# Shaping a minibinder against a Streptomyces phosphotransferase

A tryptophan sat on a strand at the edge of our target, beside a stretch of backbone open to pairing with another protein. That target was a phosphotransferase family enzyme from Streptomyces, possibly just one domain of it, and its partner was a minibinder of 74 residues. Every structure and binding effect here was computed, and would need experiments to confirm it.

The target sequence: MARWLAAEGFPASRLVGGLEQPFLIDGHPVTFWRLIVEGDRKATYAELGGVLSDLHSMTVPTGLELPAFDPFGKQELRISKAPIPDDDRVFLRKRWQELRGQFEELRFETPKGPVHGDAHVQNLMVNDRDEVILIDFEAFCFDHPEWDLMVTAVEHYSLGWQTDEQYADFVRAYGRDLYDWHGYDTLRRLQEFGMTTWLMQNVQENEETAAEYRRRIAGLRNDDAPRDWRPW

The starting binder: NVPLRIDLREFDQSYSADVKLPDAEEREDDELGDTVRRIEFTDRDGRRRSILIAIALRRDGGLKVEDFRSRRAR

The two are predicted to dock like this:
Amino acid sequence: MARWLAAEGFPASRLVGGLEQPFLIDGHPVTFWRLIVEGDRKATYAELGGVLSDLHSMTVPTGLELPAFDPFGKQELRISKAPIPDDDRVFLRKRWQELRGQFEELRFETPKGPVHGDAHVQNLMVNDRDEVILIDFEAFCFDHPEWDLMVTAVEHYSLGWQTDEQYADFVRAYGRDLYDWHGYDTLRRLQEFGMTTWLMQNVQENEETAAEYRRRIAGLRNDDAPRDWRPW
Amino acid sequence: NVPLRIDLREFDQSYSADVKLPDAEEREDDELGDTVRRIEFTDRDGRRRSILIAIALRRDGGLKVEDFRSRRAR
């Protein structure tokens, strides 16, 4: 897909040309990218909304095969391997199955198309020419655009990490507020679950991480509780 | 200097390193060894591991990339 985005002139990170990539180094895939020289400012939520609107309006070429979005593919390994109490592991397995059921009943109103798959403002870099560049395509897929609206909407409505003005800028630039869609709560639960299982892999690094995990797991156990989660 | 980003993907984690290759001294035999980068990561079993990547800028402007640990000494 990176070559497709380059051919369309879409502002994204670029693979180093003239190489057969990925390379396998001791069985691990490694890729080489042109370095983006960062400028002095961070991207805005208006810029994120605009870039995602542009991405979602593109048509994937027939010869380019992309996977579907997989909100669950990593969860079984995370749950089985994480250094967490056994009663949390049992709870997470049960909640995983419940969320699967909710997801399978979810009805998207939009056509499938190109989706970044991990669309948050930190994946938008501003280079030294003040150009905004989308990065980190490891989750790039062919699916419904709501997946790229999920992170920003949950950060705002559930977690309180954005000001009202920042989120309004995102909504205005993209042209839609995910919160108005009946599927918002299902995506919120999926995102919160994934944020928790991602963190729990590292709970033995320090007490701060363990304390944040305990806040997040308590929140998963009580869907109605206010979220006092911190950016990690 | 040739500025690059190296990405390694392991399960649900991505690991990156930035590198600036020096302008290659002329090398008639294209010998690698100018820059070796270590990338540390956690594998699917939770074990802490590393790879060593040998990178050289070839005289024709291309890149030669290989596993340093499997590289034969000259």

In the starting model, the binder's first strand paired with the target's backbone at Thr31 and at that tryptophan, Trp33. Other binder strands laid hydrophobic side chains against the target's Val16, Leu19, Phe23, Ile25 and Phe32, while a binder loop reached the helix bearing Lys74, Leu77 and Arg78. At each step, a script edited the best design so far, which we'll call the parent sequence, and the variant was compared with it.

## 1. F11G

Per the model, binding after F11G moved downward relative to the parent sequence. The binder's Phe11, in the loop after the first strand, had rested against the target's Leu77, and the variant had no reliable docked arrangement. Glycine removes the ring and loosens the backbone, and either could have mattered.

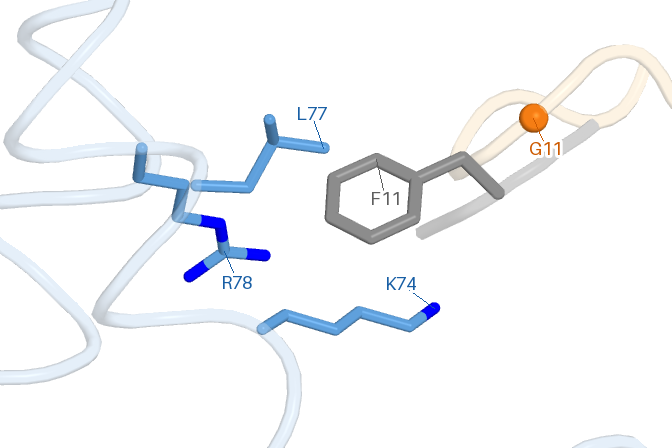
F11G near the target's Lys74, Leu77 and Arg78, with the old side chain gray, the new one orange and target residues blue. Throughout, dashed lines are the polar contacts of just the one model drawn; some don't hold up in repeat predictions, and the text doesn't count them.

## 2. D7F

The summary for D7F was a predicted setback. The binder's Asp7 had paired its backbone with the target's Thr31, while also lying against Trp33 and hydrogen-bonding to it. A ring next to a tryptophan sounds attractive, but the complex could no longer be placed with confidence. Perhaps phenylalanine was too bulky beside the paired strands.

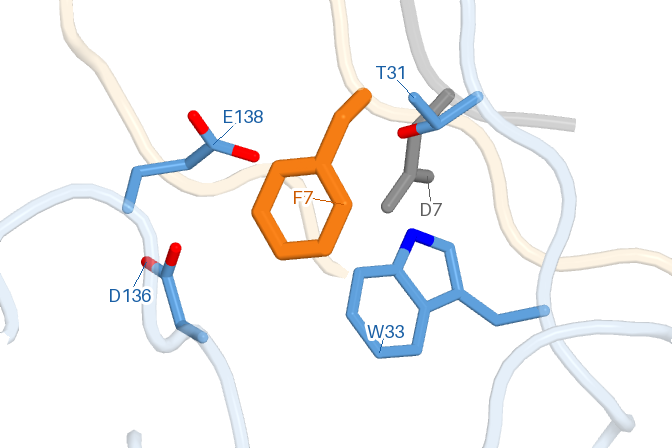
D7F beside the target's Thr31, Trp33, Asp136 and Glu138.

## 3. S14V

For S14V, the model returned sharply impaired binding. Ser14, on the binder's second strand, had only grazed the target's Glu138, and the valine variant found no convincing pose. So faint a contact did not explain so large a loss.

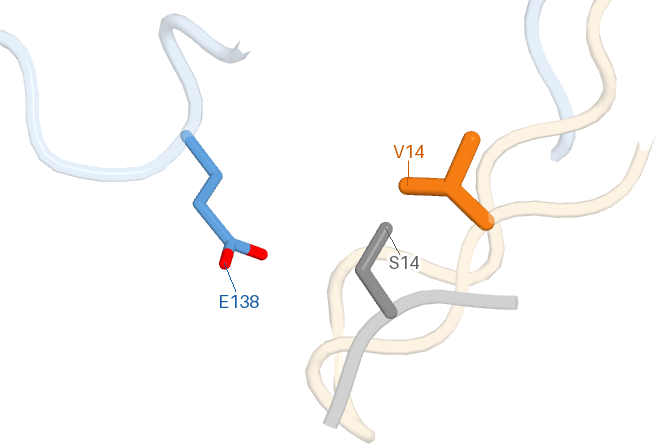
S14V near the target's Glu138, with the variant laid onto the earlier design's pose.

## 4. F11D

With F11D, predicted binding fell below that of the parent sequence, and the docking was again uncertain. Aspartate might have suited the target's nearby Lys74 and Arg78, but it offered little to Leu77. Taken with the glycine result, this suggested that binder position 11 needed hydrophobic bulk.

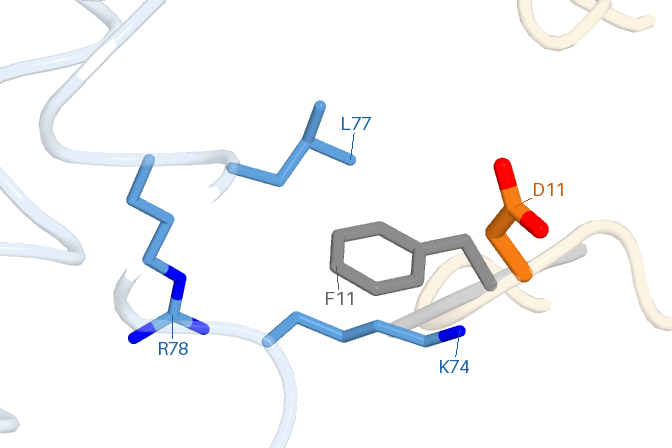
D11 replacing F11 in the edit F11D, near the target's Lys74, Leu77 and Arg78.

## 5. R49I+L63Y

R49I+L63Y amounted to a setback in the prediction. On the binder's fourth strand, Arg49 had formed a salt bridge with the target's Asp26; on its fifth, Leu63 had nestled against Val16 and Leu19. No dependable pose remained. The lost charge or a crowding tyrosine could have been responsible, and the pair did not tell us which.

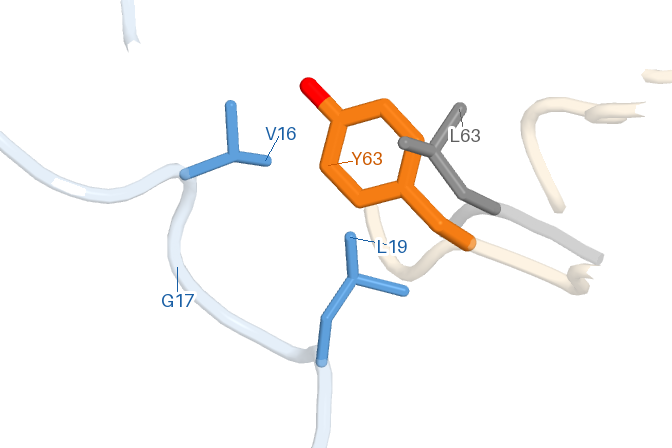
L63Y beside the target's Val16, Gly17 and Leu19.

## 6. S14I

Modelled binding was impaired by S14I. Isoleucine replaced the binder serine that had brushed the target's Glu138, and the placement became unreliable. Both purely hydrocarbon replacements had now fared poorly, yet the larger one cost less, which argued against simple crowding.

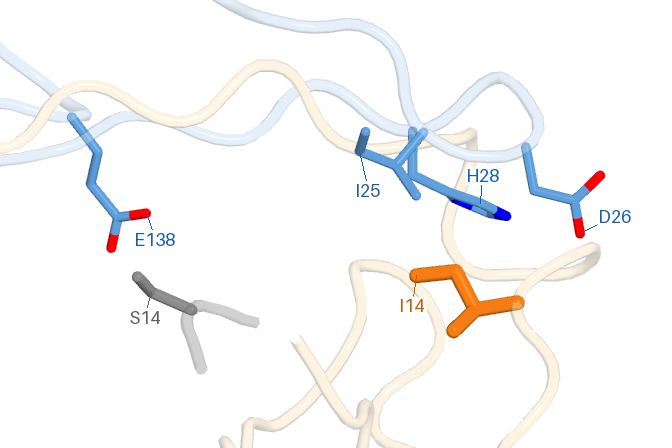
S14I, laid onto the earlier design's pose, with the target's Ile25, Asp26, His28 and Glu138.

## 7. F41W

After F41W, the model moved binding downward. Phe41, on the binder's third strand, had leaned on the target's His28. Tryptophan kept the aromatic character but gave no trustworthy complex, possibly because its larger ring system did not fit. We were still on the starting sequence.

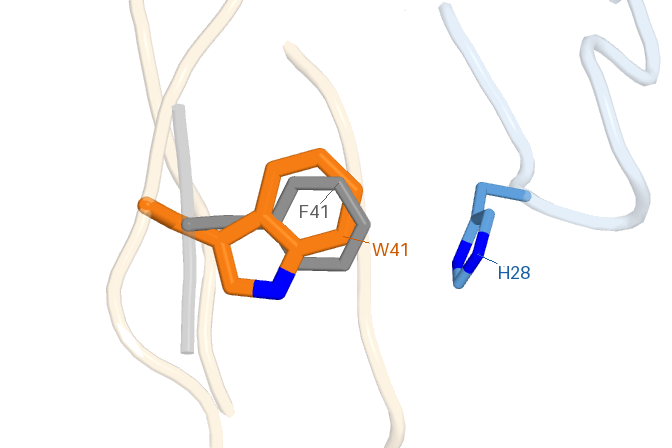
F41W near the target's His28, with the variant laid onto the earlier design's pose.

## 8. L4I

L4I came out as a predicted improvement. Leu4, on the binder's first strand, had only skimmed the target's Val16, Phe32, Trp33 and Leu35. Isoleucine settled against Val16 and Phe32, although the binder's Ile53 lost its contact with Val30. Isoleucine branches close to the backbone and favors strands, so it plausibly both steadied the pairing and fitted this hydrophobic patch better. This variant became the parent sequence.

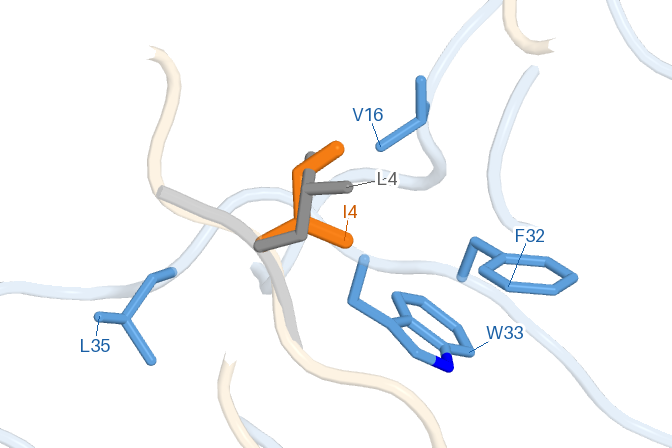
L4I among the target's Val16, Phe32, Trp33 and Leu35.

## 9. L8A

The output for L8A was heavily impaired binding, as modelled. Leu8, further along the binder's first strand, had covered the target's His28 and Val30, and with alanine no credible pose emerged. A methyl group was probably too small to support the strand there.

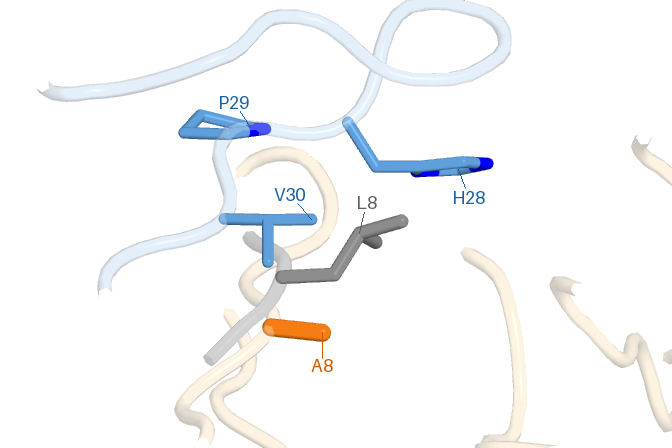
L8A beside the target's His28, Pro29 and Val30.

## 10. D67A

Relative to the parent sequence, D67A lowered predicted binding. Asp67, on the binder's fifth strand, had touched the target's Ile25, and alanine did too. The binder even gained a backbone hydrogen bond from Arg9 to the target's Pro29 and a salt bridge from Arg69 to Asp26. Removing an acid near Asp26 looked sensible, and the contacts left the decline unexplained.

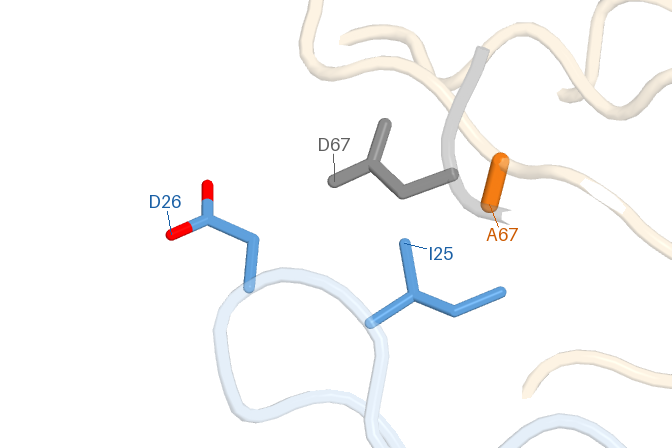
D67A next to the target's Ile25 and Asp26.

## 11. R9S+D12F

In summary, R9S+D12F was a large computed setback. The binder's Arg9 had made a salt bridge with the target's Glu138, despite sitting near the like-charged Lys74. In the following loop, the binder's Asp12 had lain against Lys74, paired with Arg78 and hydrogen-bonded to Gln201. The variant could not be docked reliably. Losing complementary charges was a likely cause, though neither edit was tested alone.

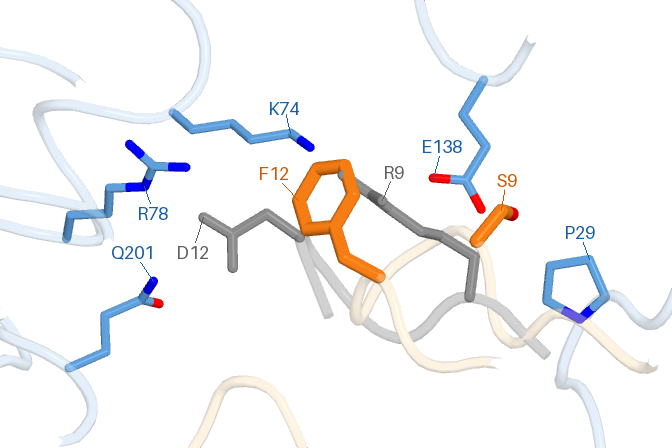
R9S+D12F, laid onto the earlier design's pose, with the target's Pro29, Lys74, Arg78, Glu138 and Gln201.

## 12. G62N

With G62N, the model reported severely impaired binding. Gly62, on the binder's fifth strand, had just reached the target's loop at Gly17 and Gly18, and asparagine left the pose unresolved. There may have been no room for a side chain, or the binder may have needed a backbone shape that glycine adopts easily.

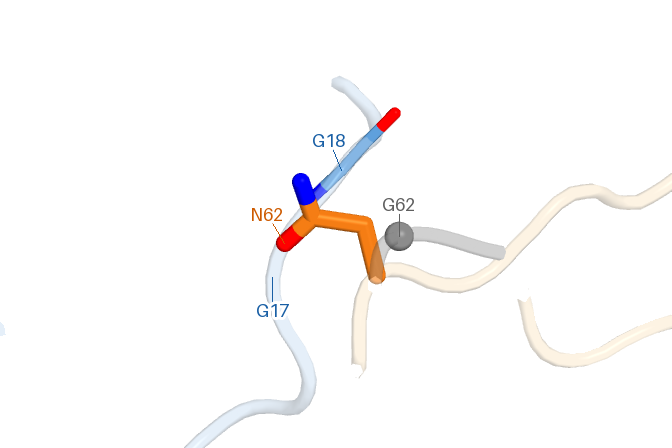
G62N facing the target's Gly17 and Gly18.

## 13. R5I+G62R

After R5I+G62R, computed binding moved steeply downward, with no well-defined complex. The binder's Arg5 had paired its backbone with the target's Trp33 and rested on Leu35, while Gly62 had lain near Gly17 and Gly18. Isoleucine could in principle keep a backbone bond. The previous step cast suspicion on replacing the glycine, but that did not clear R5I.

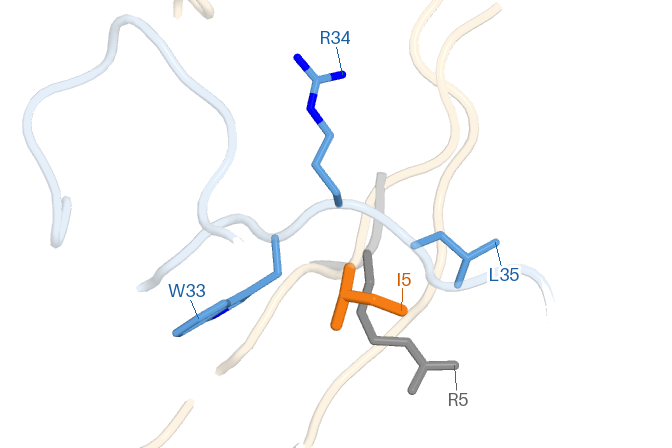
R5I alongside the target's Trp33, Arg34 and Leu35.

## 14. E10D+Q13G

E10D+Q13G was a major setback in the prediction. Glu10, on the binder's first strand, had hydrogen-bonded to the target's His28, and Gln13, on its second, had lightly met Trp198, Gln201 and Asn202. The variant's placement was uncertain. Aspartate has a shorter reach and glycine can destabilize a strand, so either edit might have contributed.

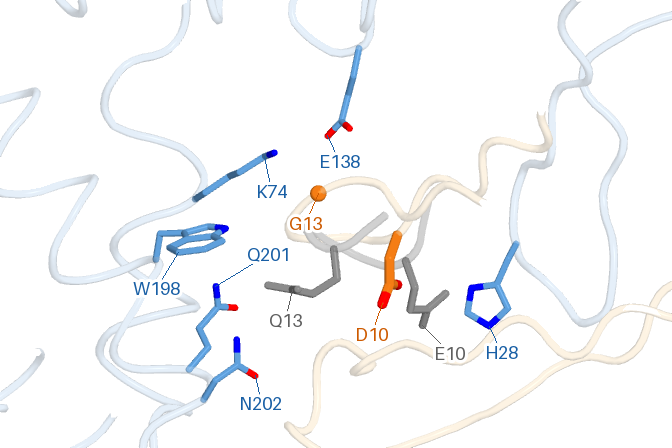
E10D+Q13G with the target's His28, Lys74, Glu138, Trp198, Gln201 and Asn202.

## 15. D7I+D45F

For D7I+D45F, the model gave greatly improved binding. The binder's Ile7 gave up the aspartate's hydrogen bond to the target's Trp33, but still lay against that ring and paired with Thr31. The binder's Asp45, in a loop, had by now only a marginal contact with Lys81. Phenylalanine there instead fitted against the target's Trp198, Asn202, Glu205 and Trp232.

Elsewhere, the binder's Arg44 reached Trp198, its Arg9 gained a backbone bond to Pro29, and its Glu10 traded a hydrogen bond with His28 for packing. The binder's Ile4 lost contact with Phe32, as did its Phe41 with His28.

An aromatic ring meeting tryptophans was an appealing explanation, as was a compact, strand-favoring residue at position 7, where phenylalanine had fared poorly. Neither edit was isolated, so the credit stayed with the pair, and both entered the parent sequence.

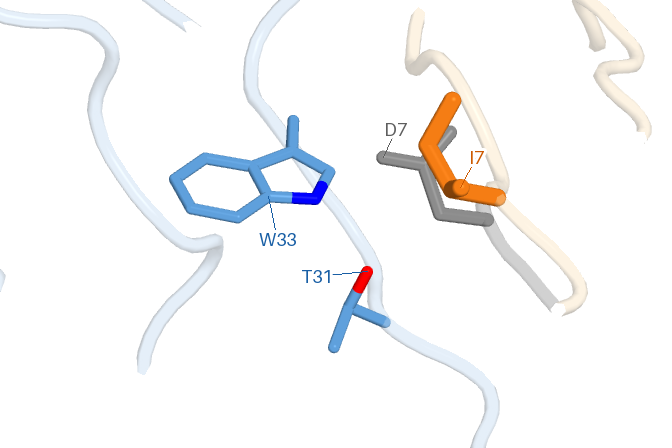
D7I beside the target's Thr31 and Trp33.

## 16. L8A+A56V

Per the model, L8A+A56V sent binding far below the parent sequence. The binder's Leu8 now only skirted the target's His28, Pro29 and Val30, and alanine no longer reached His28. Position 56, on the binder's fourth strand, had no consistent target contact before or after.

The binder's Ile4 regained Phe32 and its Arg9 gained a hydrogen bond to His28 involving backbone. However, its Phe45 left Trp198 and Trp232, and its Arg44 lost a bond to the Trp232 backbone. Since L8A alone had been costly earlier, Leu8 may have helped position the whole binder, though A56V could also have contributed.

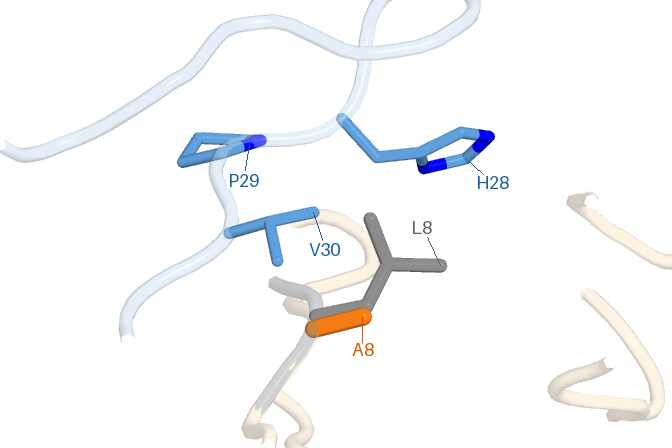
L8A near the target's His28, Pro29 and Val30.

## 17. S14T+R72L

The summary for S14T+R72L was a neutral change in predicted binding, so the parent sequence stayed. The binder's Thr14 lost serine's faint touch on the target's Glu138. In the binder's tail, Arg72 had made no lasting contact, whereas leucine rested on His28. The binder's Gln13 gained a hydrogen bond to Asn202, while its Phe11 left Lys74 and its Arg69 lost the salt bridge to Asp26.

These shifts may have cancelled out. Threonine keeps the hydroxyl that valine and isoleucine lacked, hinting that position 14 preferred polarity, although the parent sequence differed and R72L came along too.

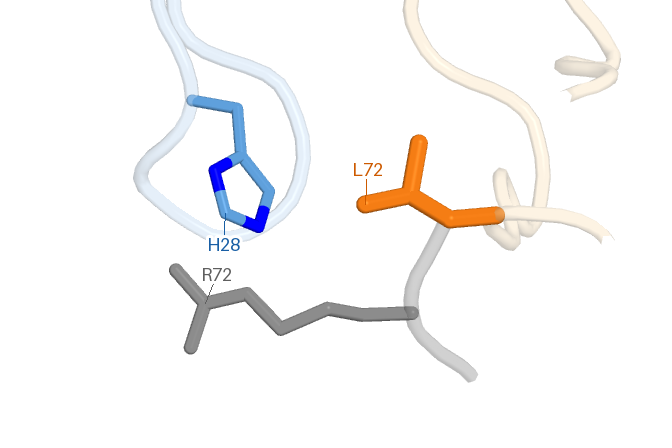
R72L beside the target's His28, with the old binder laid onto the new pose.

## What this target asked of a binder

The best design came from step 15 and carried L4I+D7I+D45F. It was predicted to bind far better than the start, with a confidently modelled interface.

Its sequence: NVPIRIILREFDQSYSADVKLPDAEEREDDELGDTVRRIEFTDRFGRRRSILIAIALRRDGGLKVEDFRSRRAR

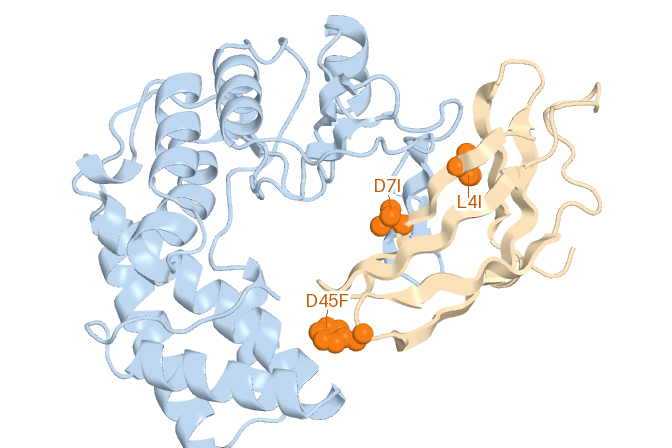
The whole final complex, with the target pale blue, the binder pale orange and side chains differing from the start as orange spheres.

The predictions favored a binder strand paired with the target's Pro29, Thr31, Trp33 and Leu35, with isoleucine at binder position 4 and leucine kept at 8. Isoleucine at 7 against Trp33 was favored together with phenylalanine at 45 against Trp198 and Trp232. Hydrophobic binder residues at 6, 51, 53, 55, 63 and 65 covered the patch around the target's Val16, Phe23, Ile25 and Phe32, though none was tested alone.

Toward the helices, the predictions favored keeping the binder's Phe11 on Leu77. Matching charges surrounded these contacts: the binder's Arg9, Asp12, Arg47 and Arg69 met the target's Glu138, Arg78, Glu205 and Asp26, respectively.

The models argued against phenylalanine at binder position 7, tryptophan at 41, valine or isoleucine at 14, and alanine at 8 or 67. They also disfavored replacing Gly62, or removing the charges at 9 and 12 together. Even binder residues that hardly touched the target could matter greatly to predicted binding.